# Fitting a minibinder to a peptidyl-prolyl cis-trans isomerase

This site on a peptidyl-prolyl cis-trans isomerase poses a problem of mixed chemistry. Nonpolar isoleucine, phenylalanine and proline side chains lie beside arginine, histidine and loops with exposed backbone. A binder has to cover the greasy parts while leaving the polar groups either a partner or access to water.

Target sequence: MTQAILETEKGTIRLQFFDNDAPNTVANFVKLSQDGFYDGLTFHRVIPGFMSQGGCPHGTGTGGPGYKIPCEINDNPHLAGTLSMAHAGRNTGGSQFFICHEPQPHLDGVHTTFGQTEDDESLKVVRSLRNGDRILSVKIVTDAA

The starting binder has 63 residues, with two helices joined by a loop: PNEGEKAALRKIRKEIVEAMGPVSELVAGTEPPDMSDEENELASEFFKASVRKLRIIDELLAQ

A model of the two together, with the target as the first chain:
Amino acid sequence: MTQAILETEKGTIRLQFFDNDAPNTVANFVKLSQDGFYDGLTFHRVIPGFMSQGGCPHGTGTGGPGYKIPCEINDNPHLAGTLSMAHAGRNTGGSQFFICHEPQPHLDGVHTTFGQTEDDESLKVVRSLRNGDRILSVKIVTDAA
Amino acid sequence: PNEGEKAALRKIRKEIVEAMGPVSELVAGTEPPDMSDEENELASEFFKASVRKLRIIDELLAQ
């Protein structure tokens, strides 16, 4: 099982991935994290009660990693703390992701859900984020012993 | 609620969910528009209200 520890200006967000349900999406996020791609980027679009979105290299919502990945639509719903892939249409996701503040069922079947906050502390940090808050680092934790 | 009332609640639930889609497309995604603080607050209130309505409906449907 693969986990991420996101350090932000507002605190730590611990995420558990849906490795089996969205393997290529998880692998992409893991690779970008280990390459330091997200370090110093921001949550450029936060709408309280909806979600916190980040991972744009330009901080504007228009950027990505220079490539796109296919959607991996699965049965995991958008719940409070669900990690999901941002896009501008099916199969256009790259580096941008969002974490839901509350259940957002209108997104089910539209975005790839690929993880979930591990605890209430992480969810509180997600809800506390505001536009411009920085991602300081993303550490990947694998317990495949 | 009886089965007729549950069917009506499911219809209302569907309508709320369907209304949330266009608003999320307007205010978020990978090419979001520039929004004033007031516009951002209005979007926030819309989603908070929608989520509350869905929660109440789901609680009633579970009875």

Every structure here is a computed model, and computation, not measurement, also decides whether a mutation strengthens, weakens or preserves binding. Each step applies script-chosen mutations to the running best. Residues belong to the binder unless identified as the target's.

## Step 1: p.Val17Ala

If the p.Val17Ala variant were built, would it be expected to bind better than the starting design?

Result: Probably not; it is predicted to fall short. Val17, in helix 1, rests against target Pro105 and His106, whereas alanine only grazes His106. Ala28 gains a backbone hydrogen bond to target Gln53, but Pro32 and Val51 lose their packing against target Arg45 and Glu102, respectively. A methyl group seems too small for this spot, and Val17 stays.

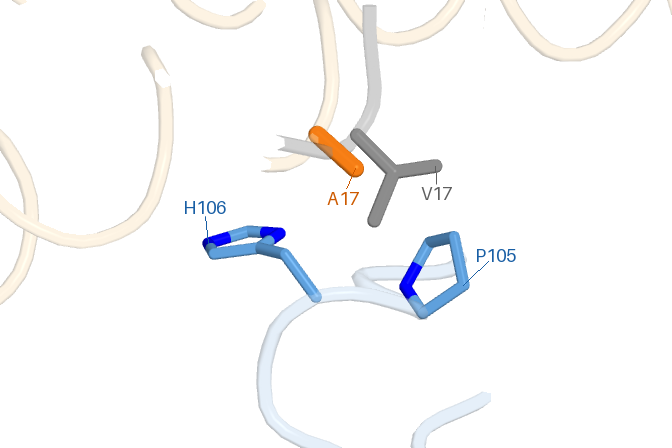
The p.Val17Ala mutation beside target Pro105 and His106, with the old side chain gray, the new one orange and target residues blue. Throughout, dashed lines are the polar contacts of just the one model drawn; the text counts only contacts that most of the models share.

## Step 2: p.Glu31Asp

In which direction does p.Glu31Asp push predicted binding?

Result: Nowhere; it stays about level. Loop residue Glu31 hardly meets target Gly61, while aspartate forms a backbone-to-backbone hydrogen bond with it. That bond brings no evident advantage, and the length of the acidic side chain appears unimportant. The starting design remains the running best.

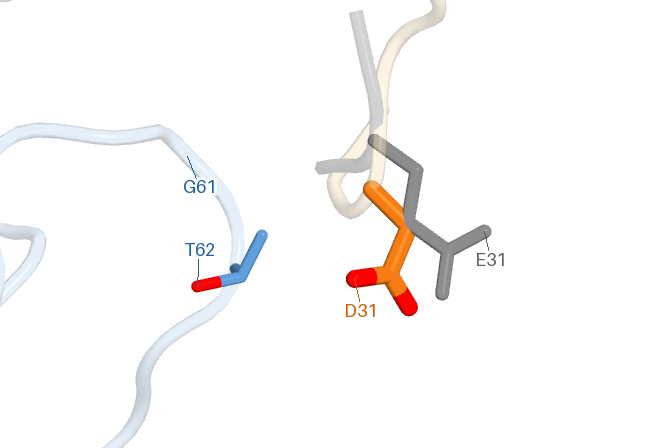
The p.Glu31Asp mutation beside target Gly61 and Thr62.

## Step 3: p.Asn40Glu

Judge the p.Asn40Glu variant: does modelled binding drop?

Result: No, it climbs. Asn40, in helix 2, hydrogen-bonds to the backbone of target Val46. Glutamate instead forms a salt bridge with target Arg45, lies against target Ile47 and hydrogen-bonds to target Asn131. Val27 also gains packing against target Phe50. The longer side chain plausibly reaches this patch better, though its charge need not be the cause. This variant becomes the running best.

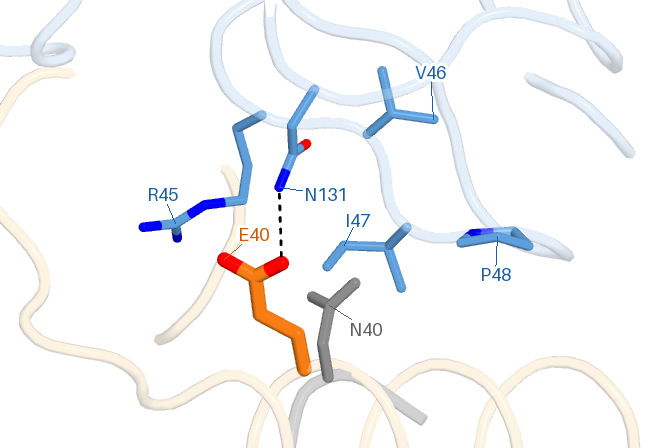
The p.Asn40Glu mutation among target Arg45, Val46, Ile47, Pro48 and Asn131.

## Step 4: p.Ser24Val/p.Pro33Gln

Would p.Ser24Val/p.Pro33Gln be expected to outbind the running best?

Result: Probably not; it is predicted to fall far short. Ser24, in helix 1, sits against target Phe50 and hydrogen-bonds to target His106. Valine contacts both, plus target Leu107, but cannot make that bond. In the loop, Gln33 hydrogen-bonds to target Arg45, as the backbone of Pro33 does. Losing the hydroxyl or proline's rigidity could be responsible, but the effects cannot be separated. Neither mutation is kept.

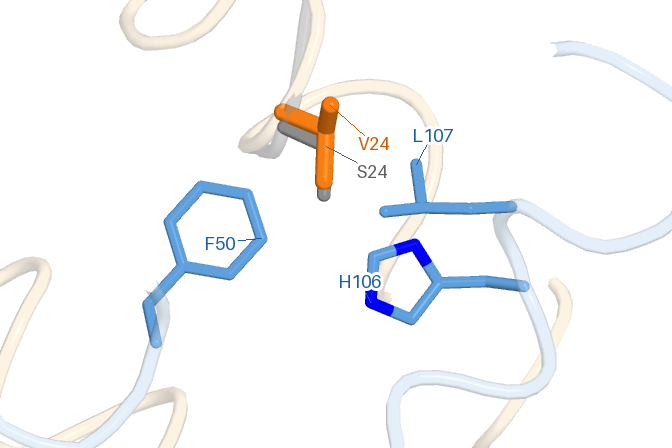
The p.Ser24Val mutation beside target Phe50, His106 and Leu107.

## Step 5: p.Met35Gln

Which way does p.Met35Gln move computed binding?

Result: Downward. Loop residue Met35 lies against target Arg45. Glutamine only brushes that arginine, and the backbone of Pro33 loses its hydrogen bond to it. Methionine's flexible, nonpolar chain may help seat the loop in a way that an amide does not. Met35 stays.

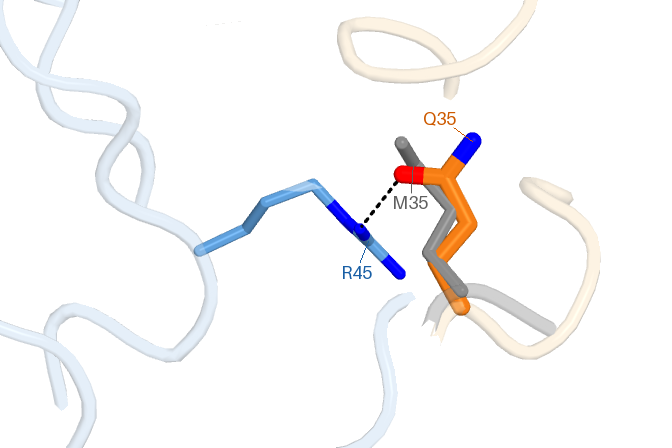
The p.Met35Gln mutation beside target Arg45.

## Step 6: p.Val17Asn/p.Ala43Phe

Consider p.Val17Asn/p.Ala43Phe: does predicted binding drop?

Result: Yes, it drops sharply. Asparagine keeps only a faint touch on target Pro105 and His106, where valine fits closely, and Leu54 loses its packing against the same proline. In helix 2, Phe43 engages target Ile47 as little as alanine does. The loss at position 17 echoes step 1, although the bulky ring may also contribute. Both mutations are discarded.

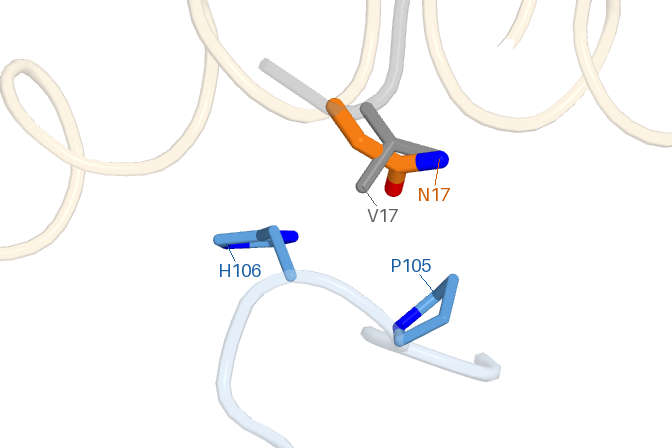
The p.Val17Asn mutation beside target Pro105 and His106.

## Step 7: p.Met20Phe

If built, would p.Met20Phe be expected to bind more tightly than the running best?

Result: Probably not; the prediction is far worse. Met20, in helix 1, leans on target His106. The phenylalanine variant cannot be placed reliably on the target, so its contacts are unknown. Perhaps a rigid ring cannot fit where methionine bends into place. Met20 stays.

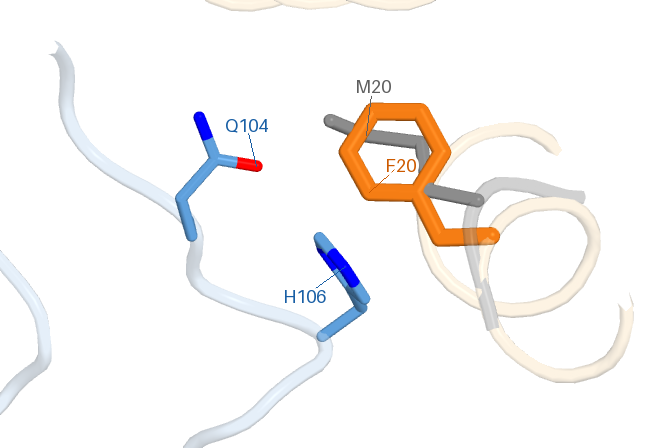
The p.Met20Phe mutation with target Gln104 and His106.

## Step 8: p.Thr30Ile/p.Pro33Lys

In which direction does p.Thr30Ile/p.Pro33Lys push modelled binding?

Result: Upward. In the loop, Ile30 preserves threonine's packing against target Ala86 and His87 and its backbone hydrogen bond with the latter. It gives up contact with target Gln96 and a hydrogen bond to target Ala88, against which Glu31 also stops packing. Lys33 keeps the backbone bond to target Arg45. These contacts do not explain the gain, and neither mutation can be credited alone. Both enter the running best.

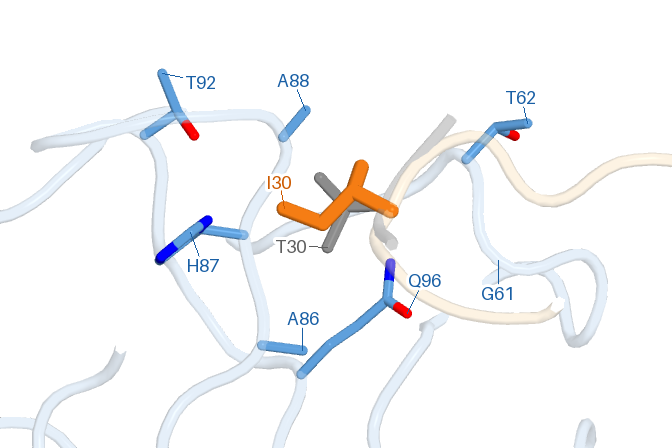
The p.Thr30Ile mutation among target residues including Ala86, His87, Ala88 and Gln96.

## Step 9: p.Phe47Trp

Judge the p.Phe47Trp variant: does computed binding drop?

Result: Yes, it drops steeply. Phe47, in helix 2, lies against target Phe50, a pairing of nonpolar rings. With tryptophan, no trustworthy bound arrangement emerges. Being aromatic is apparently not enough, and the larger indole may not fit the available space. Phe47 stays.

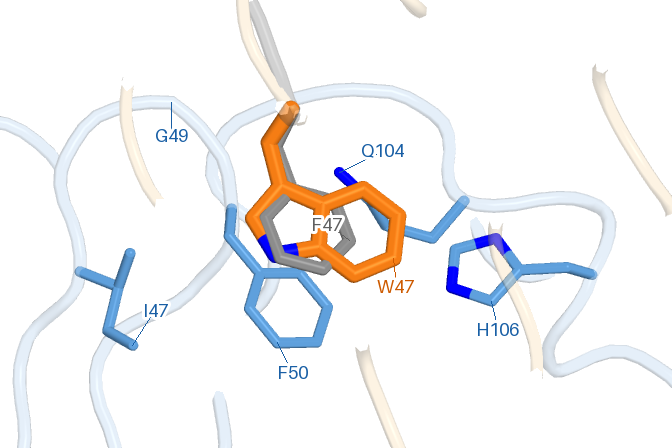
The p.Phe47Trp mutation with target Ile47, Gly49, Phe50, Gln104 and His106.

## Step 10: p.Phe47Ile

Would a p.Phe47Ile variant be expected to beat the running best at binding?

Result: Probably not; it is predicted to trail far behind. Isoleucine removes the ring that meets target Phe50, and the binder's placement again becomes uncertain. Together with step 9, this suggests that shape matters beyond hydrophobicity, since a short, branched chain cannot reproduce a flat phenyl surface. The mutation is dropped.

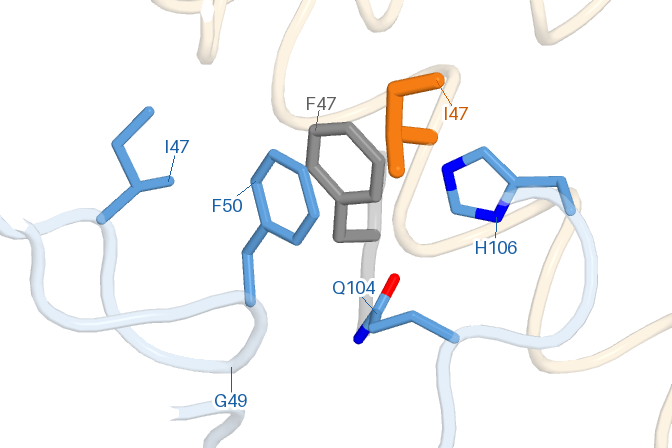
The p.Phe47Ile mutation with target Ile47, Gly49, Phe50, Gln104 and His106.

## Step 11: p.Glu31Tyr

Which way does p.Glu31Tyr move predicted binding?

Result: Neither way; it stays about the same. Where Glu31 only skims target Gly61, tyrosine makes a backbone-to-backbone hydrogen bond with it and settles against target Thr62 and Ala88. As in step 2, added contact at this loop position brings no clear benefit, which suggests a tolerant site. The running best keeps Glu31.

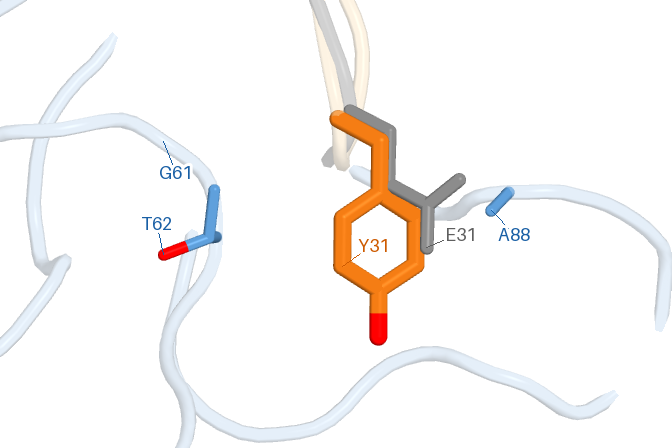
The p.Glu31Tyr mutation beside target Gly61, Thr62 and Ala88.

## Step 12: p.Ile30Ser/p.Glu40Arg

Consider p.Ile30Ser/p.Glu40Arg: does modelled binding drop?

Result: Yes, by a wide margin. Ser30 retains the backbone bond with target His87 but loses isoleucine's packing there and against target Ala86. Glu40, whose steady contact in the running best is now its hydrogen bond to target Asn131, gives way to an arginine resting on target Ile47. Gly29 loses its bond to target Gln53 and Pro32 its packing against target Gly61, while Ala28 gains contact with target Phe50. A less supported loop or positive charge near target Arg45 could be the cause. Neither mutation is kept.

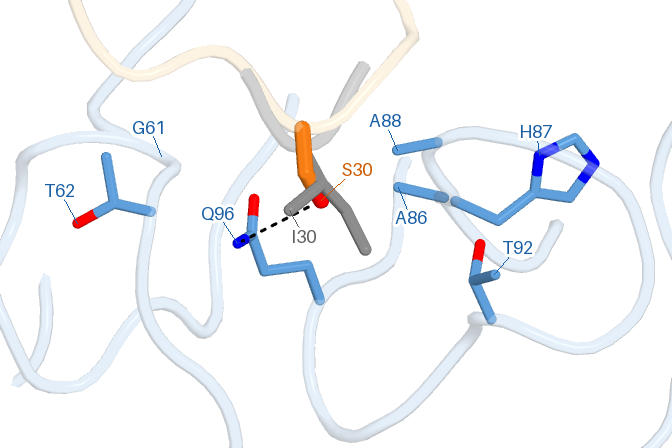
The p.Ile30Ser mutation among target residues including Gly61, Ala86 and His87.

## Step 13: p.Glu31Lys/p.Phe47Tyr

If built, would p.Glu31Lys/p.Phe47Tyr be expected to outbind the running best?

Result: Probably not; it is computed to fall far short. Beforehand, Glu31 grazes target Gly61 and Phe47 presses against target Phe50; afterward, the model of the complex is too uncertain to read. Earlier steps make the added hydroxyl at position 47 the likelier cause, but Lys31 is not tested alone. The running best is unchanged.

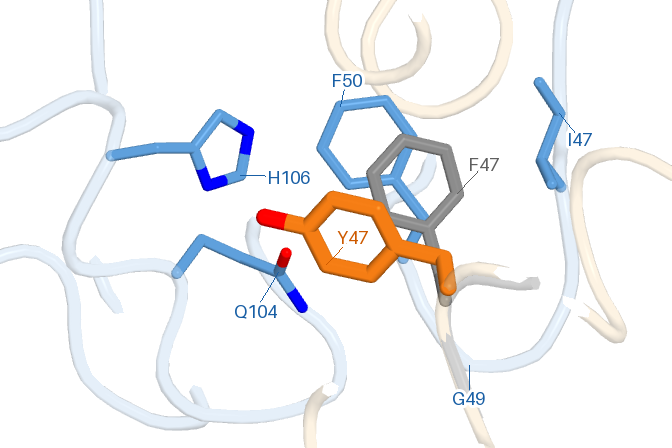
The p.Phe47Tyr mutation, with the variant laid onto the earlier design's pose, beside target Ile47, Gly49, Phe50, Gln104 and His106.

## Step 14: p.Glu40Met

In which direction does p.Glu40Met push computed binding?

Result: Nowhere; it roughly holds. Methionine exchanges glutamate's hydrogen bond to target Asn131 for packing against target Arg45 and Ile47. Negative charge therefore seems dispensable, and a long neutral side chain can apparently serve as well through different contacts. With no gain, Glu40 stays.

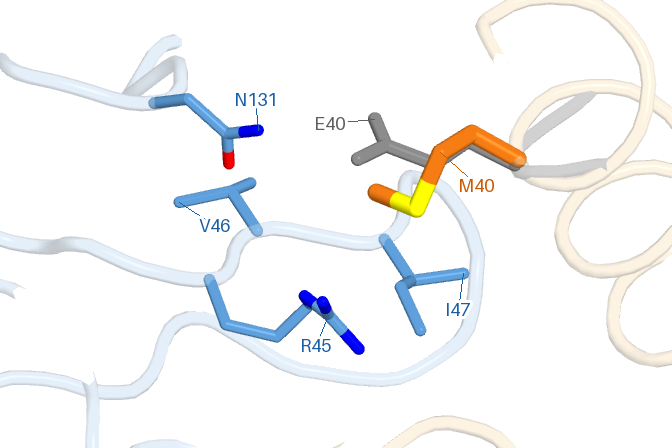
The p.Glu40Met mutation among target Arg45, Val46, Ile47 and Asn131.

## Step 15: p.Lys48Ala

Judge the p.Lys48Ala variant: does predicted binding drop?

Result: Yes, it drops. Lys48, in helix 2, lies across target Pro48 and Gly49, while alanine makes no lasting contact with the target. Lysine carries a hydrocarbon stretch beneath its charged tip, and this probably covers the target loop in a way a methyl group cannot. Lys48 stays.

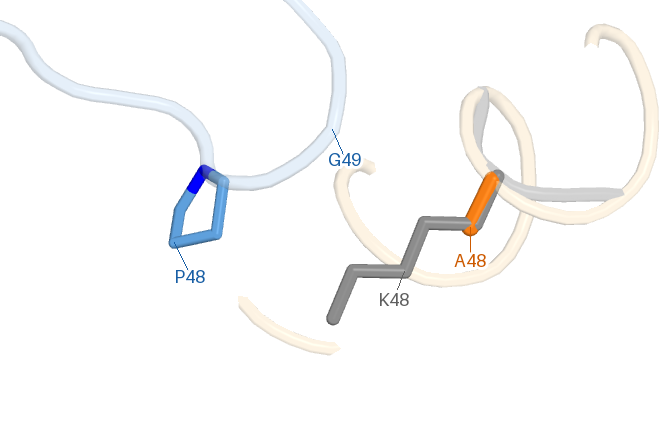
The p.Lys48Ala mutation beside target Pro48 and Gly49.

## Step 16: p.Val27Glu/p.Ile30Thr

Would p.Val27Glu/p.Ile30Thr be expected to bind better than the running best?

Result: Probably not; it is predicted to fall short. Val27, in helix 1, contacts target Phe50 and bonds through its backbone to target Arg45, while Ile30 engages target Ala86 and His87. The variant sits differently on the target, with both new residues merely brushing target Thr62. Because earlier designs accommodate Thr30, a carboxylate beside a nonpolar patch is the likelier reason for the shift, though it is not isolated. Both mutations are discarded.

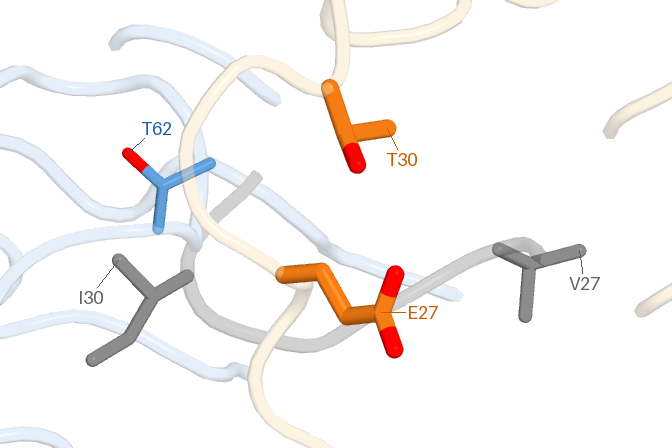
The p.Val27Glu/p.Ile30Thr mutations near target Thr62, with the old binder laid onto the new pose.

## Step 17: p.Val27Tyr/p.Pro32Gln

Which way does p.Val27Tyr/p.Pro32Gln move modelled binding?

Result: Downward. Tyr27 keeps the backbone bond to target Arg45 but loses valine's contact with target Phe50, which Ala28 picks up. In the loop, Pro32 fits against target Arg45 and Gly61, whereas glutamine only skims these and target His44 and Thr60. Lys33 also loses its backbone bond to target Arg45. Tyrosine's bulk, a looser loop or both may be responsible. Neither mutation is kept.

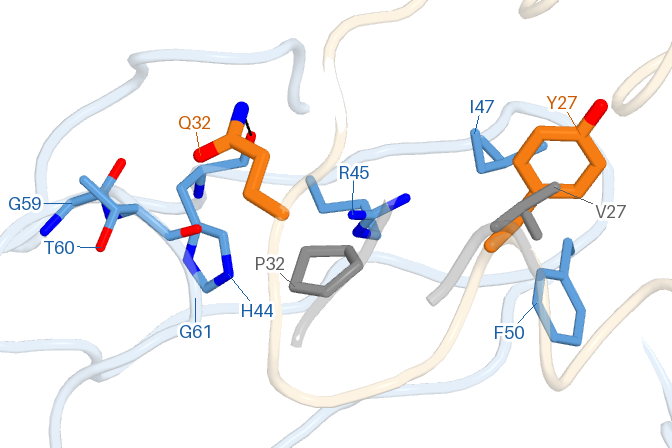
The p.Val27Tyr/p.Pro32Gln mutations among target residues including His44, Arg45, Phe50, Thr60 and Gly61.

## Step 18: p.Val27Ile

Consider p.Val27Ile: does computed binding drop?

Result: No, it climbs. Isoleucine keeps the backbone bond to target Arg45 and packs against target Arg45 and Ile47 in place of target Phe50. Ile30 trades its packing against target Ala86 and its bond with target His87 for a backbone bond to target Arg45. Pro32 gains contact with target Thr60 and Ala43 with target Ile47, while Gly29 loses its bond to target Gln53. The extra carbon seems to settle the binder around the target's arginine. The mutation is carried forward.

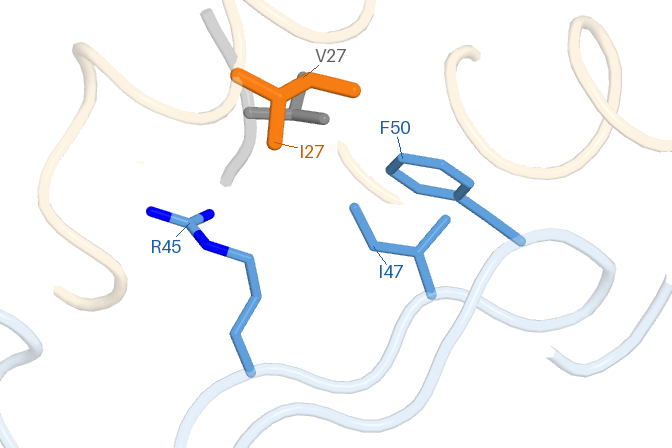
The p.Val27Ile mutation beside target Arg45, Ile47 and Phe50.

## The resulting design

The best design overall carries p.Val27Ile/p.Thr30Ile/p.Pro33Lys/p.Asn40Glu. It is predicted to bind far better than the starting design, and its interface is modelled with confidence.

Final sequence: PNEGEKAALRKIRKEIVEAMGPVSELIAGIEPKDMSDEEEELASEFFKASVRKLRIIDELLAQ

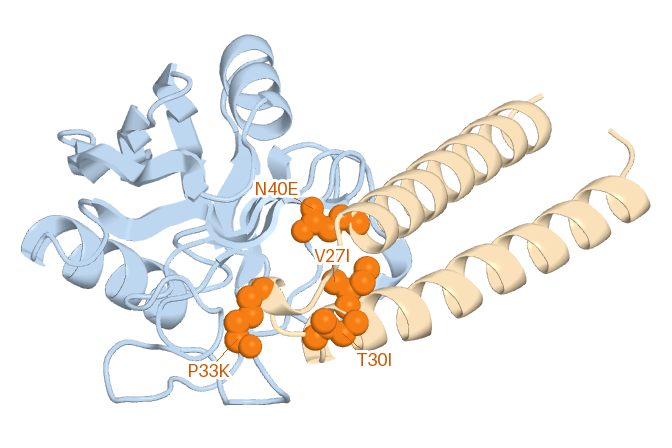
The whole final complex, with the target pale blue, the binder pale orange and the side chains that differ from the start as orange spheres.

## What this target wants from a binder

Along the helices, the predictions favor closely fitted nonpolar side chains: Phe47 against target Phe50, flexible Met20 against target His106, and Val17 against target Pro105 and His106. They prefer isoleucine to valine at position 27, beside target Arg45 and Ile47, and lysine's long chain to alanine at position 48, over target Pro48 and Gly49. Position 40 does best with the reach of glutamate or methionine. Ser24 and Ser44 supply hydrogen bonds to target His106 and Pro48, respectively, while Val51 and Leu54 cover target Glu102 and Pro105, although none of these is tested alone.

In the loop, the predictions favor backbone bonding and packing around target Arg45, with Met35 and probably Pro32 retained, and Ile30 and Lys33 taken as a pair. Position 31 accepts aspartate or tyrosine with little effect.

The predictions argue against replacing Phe47, putting phenylalanine at position 20, trimming position 17 or 48 to alanine, or placing glutamine at position 35. More tentatively, because the evidence comes from paired mutations, they disfavor valine at position 24, a charged or aromatic residue at 27, serine at 30 and arginine at 40.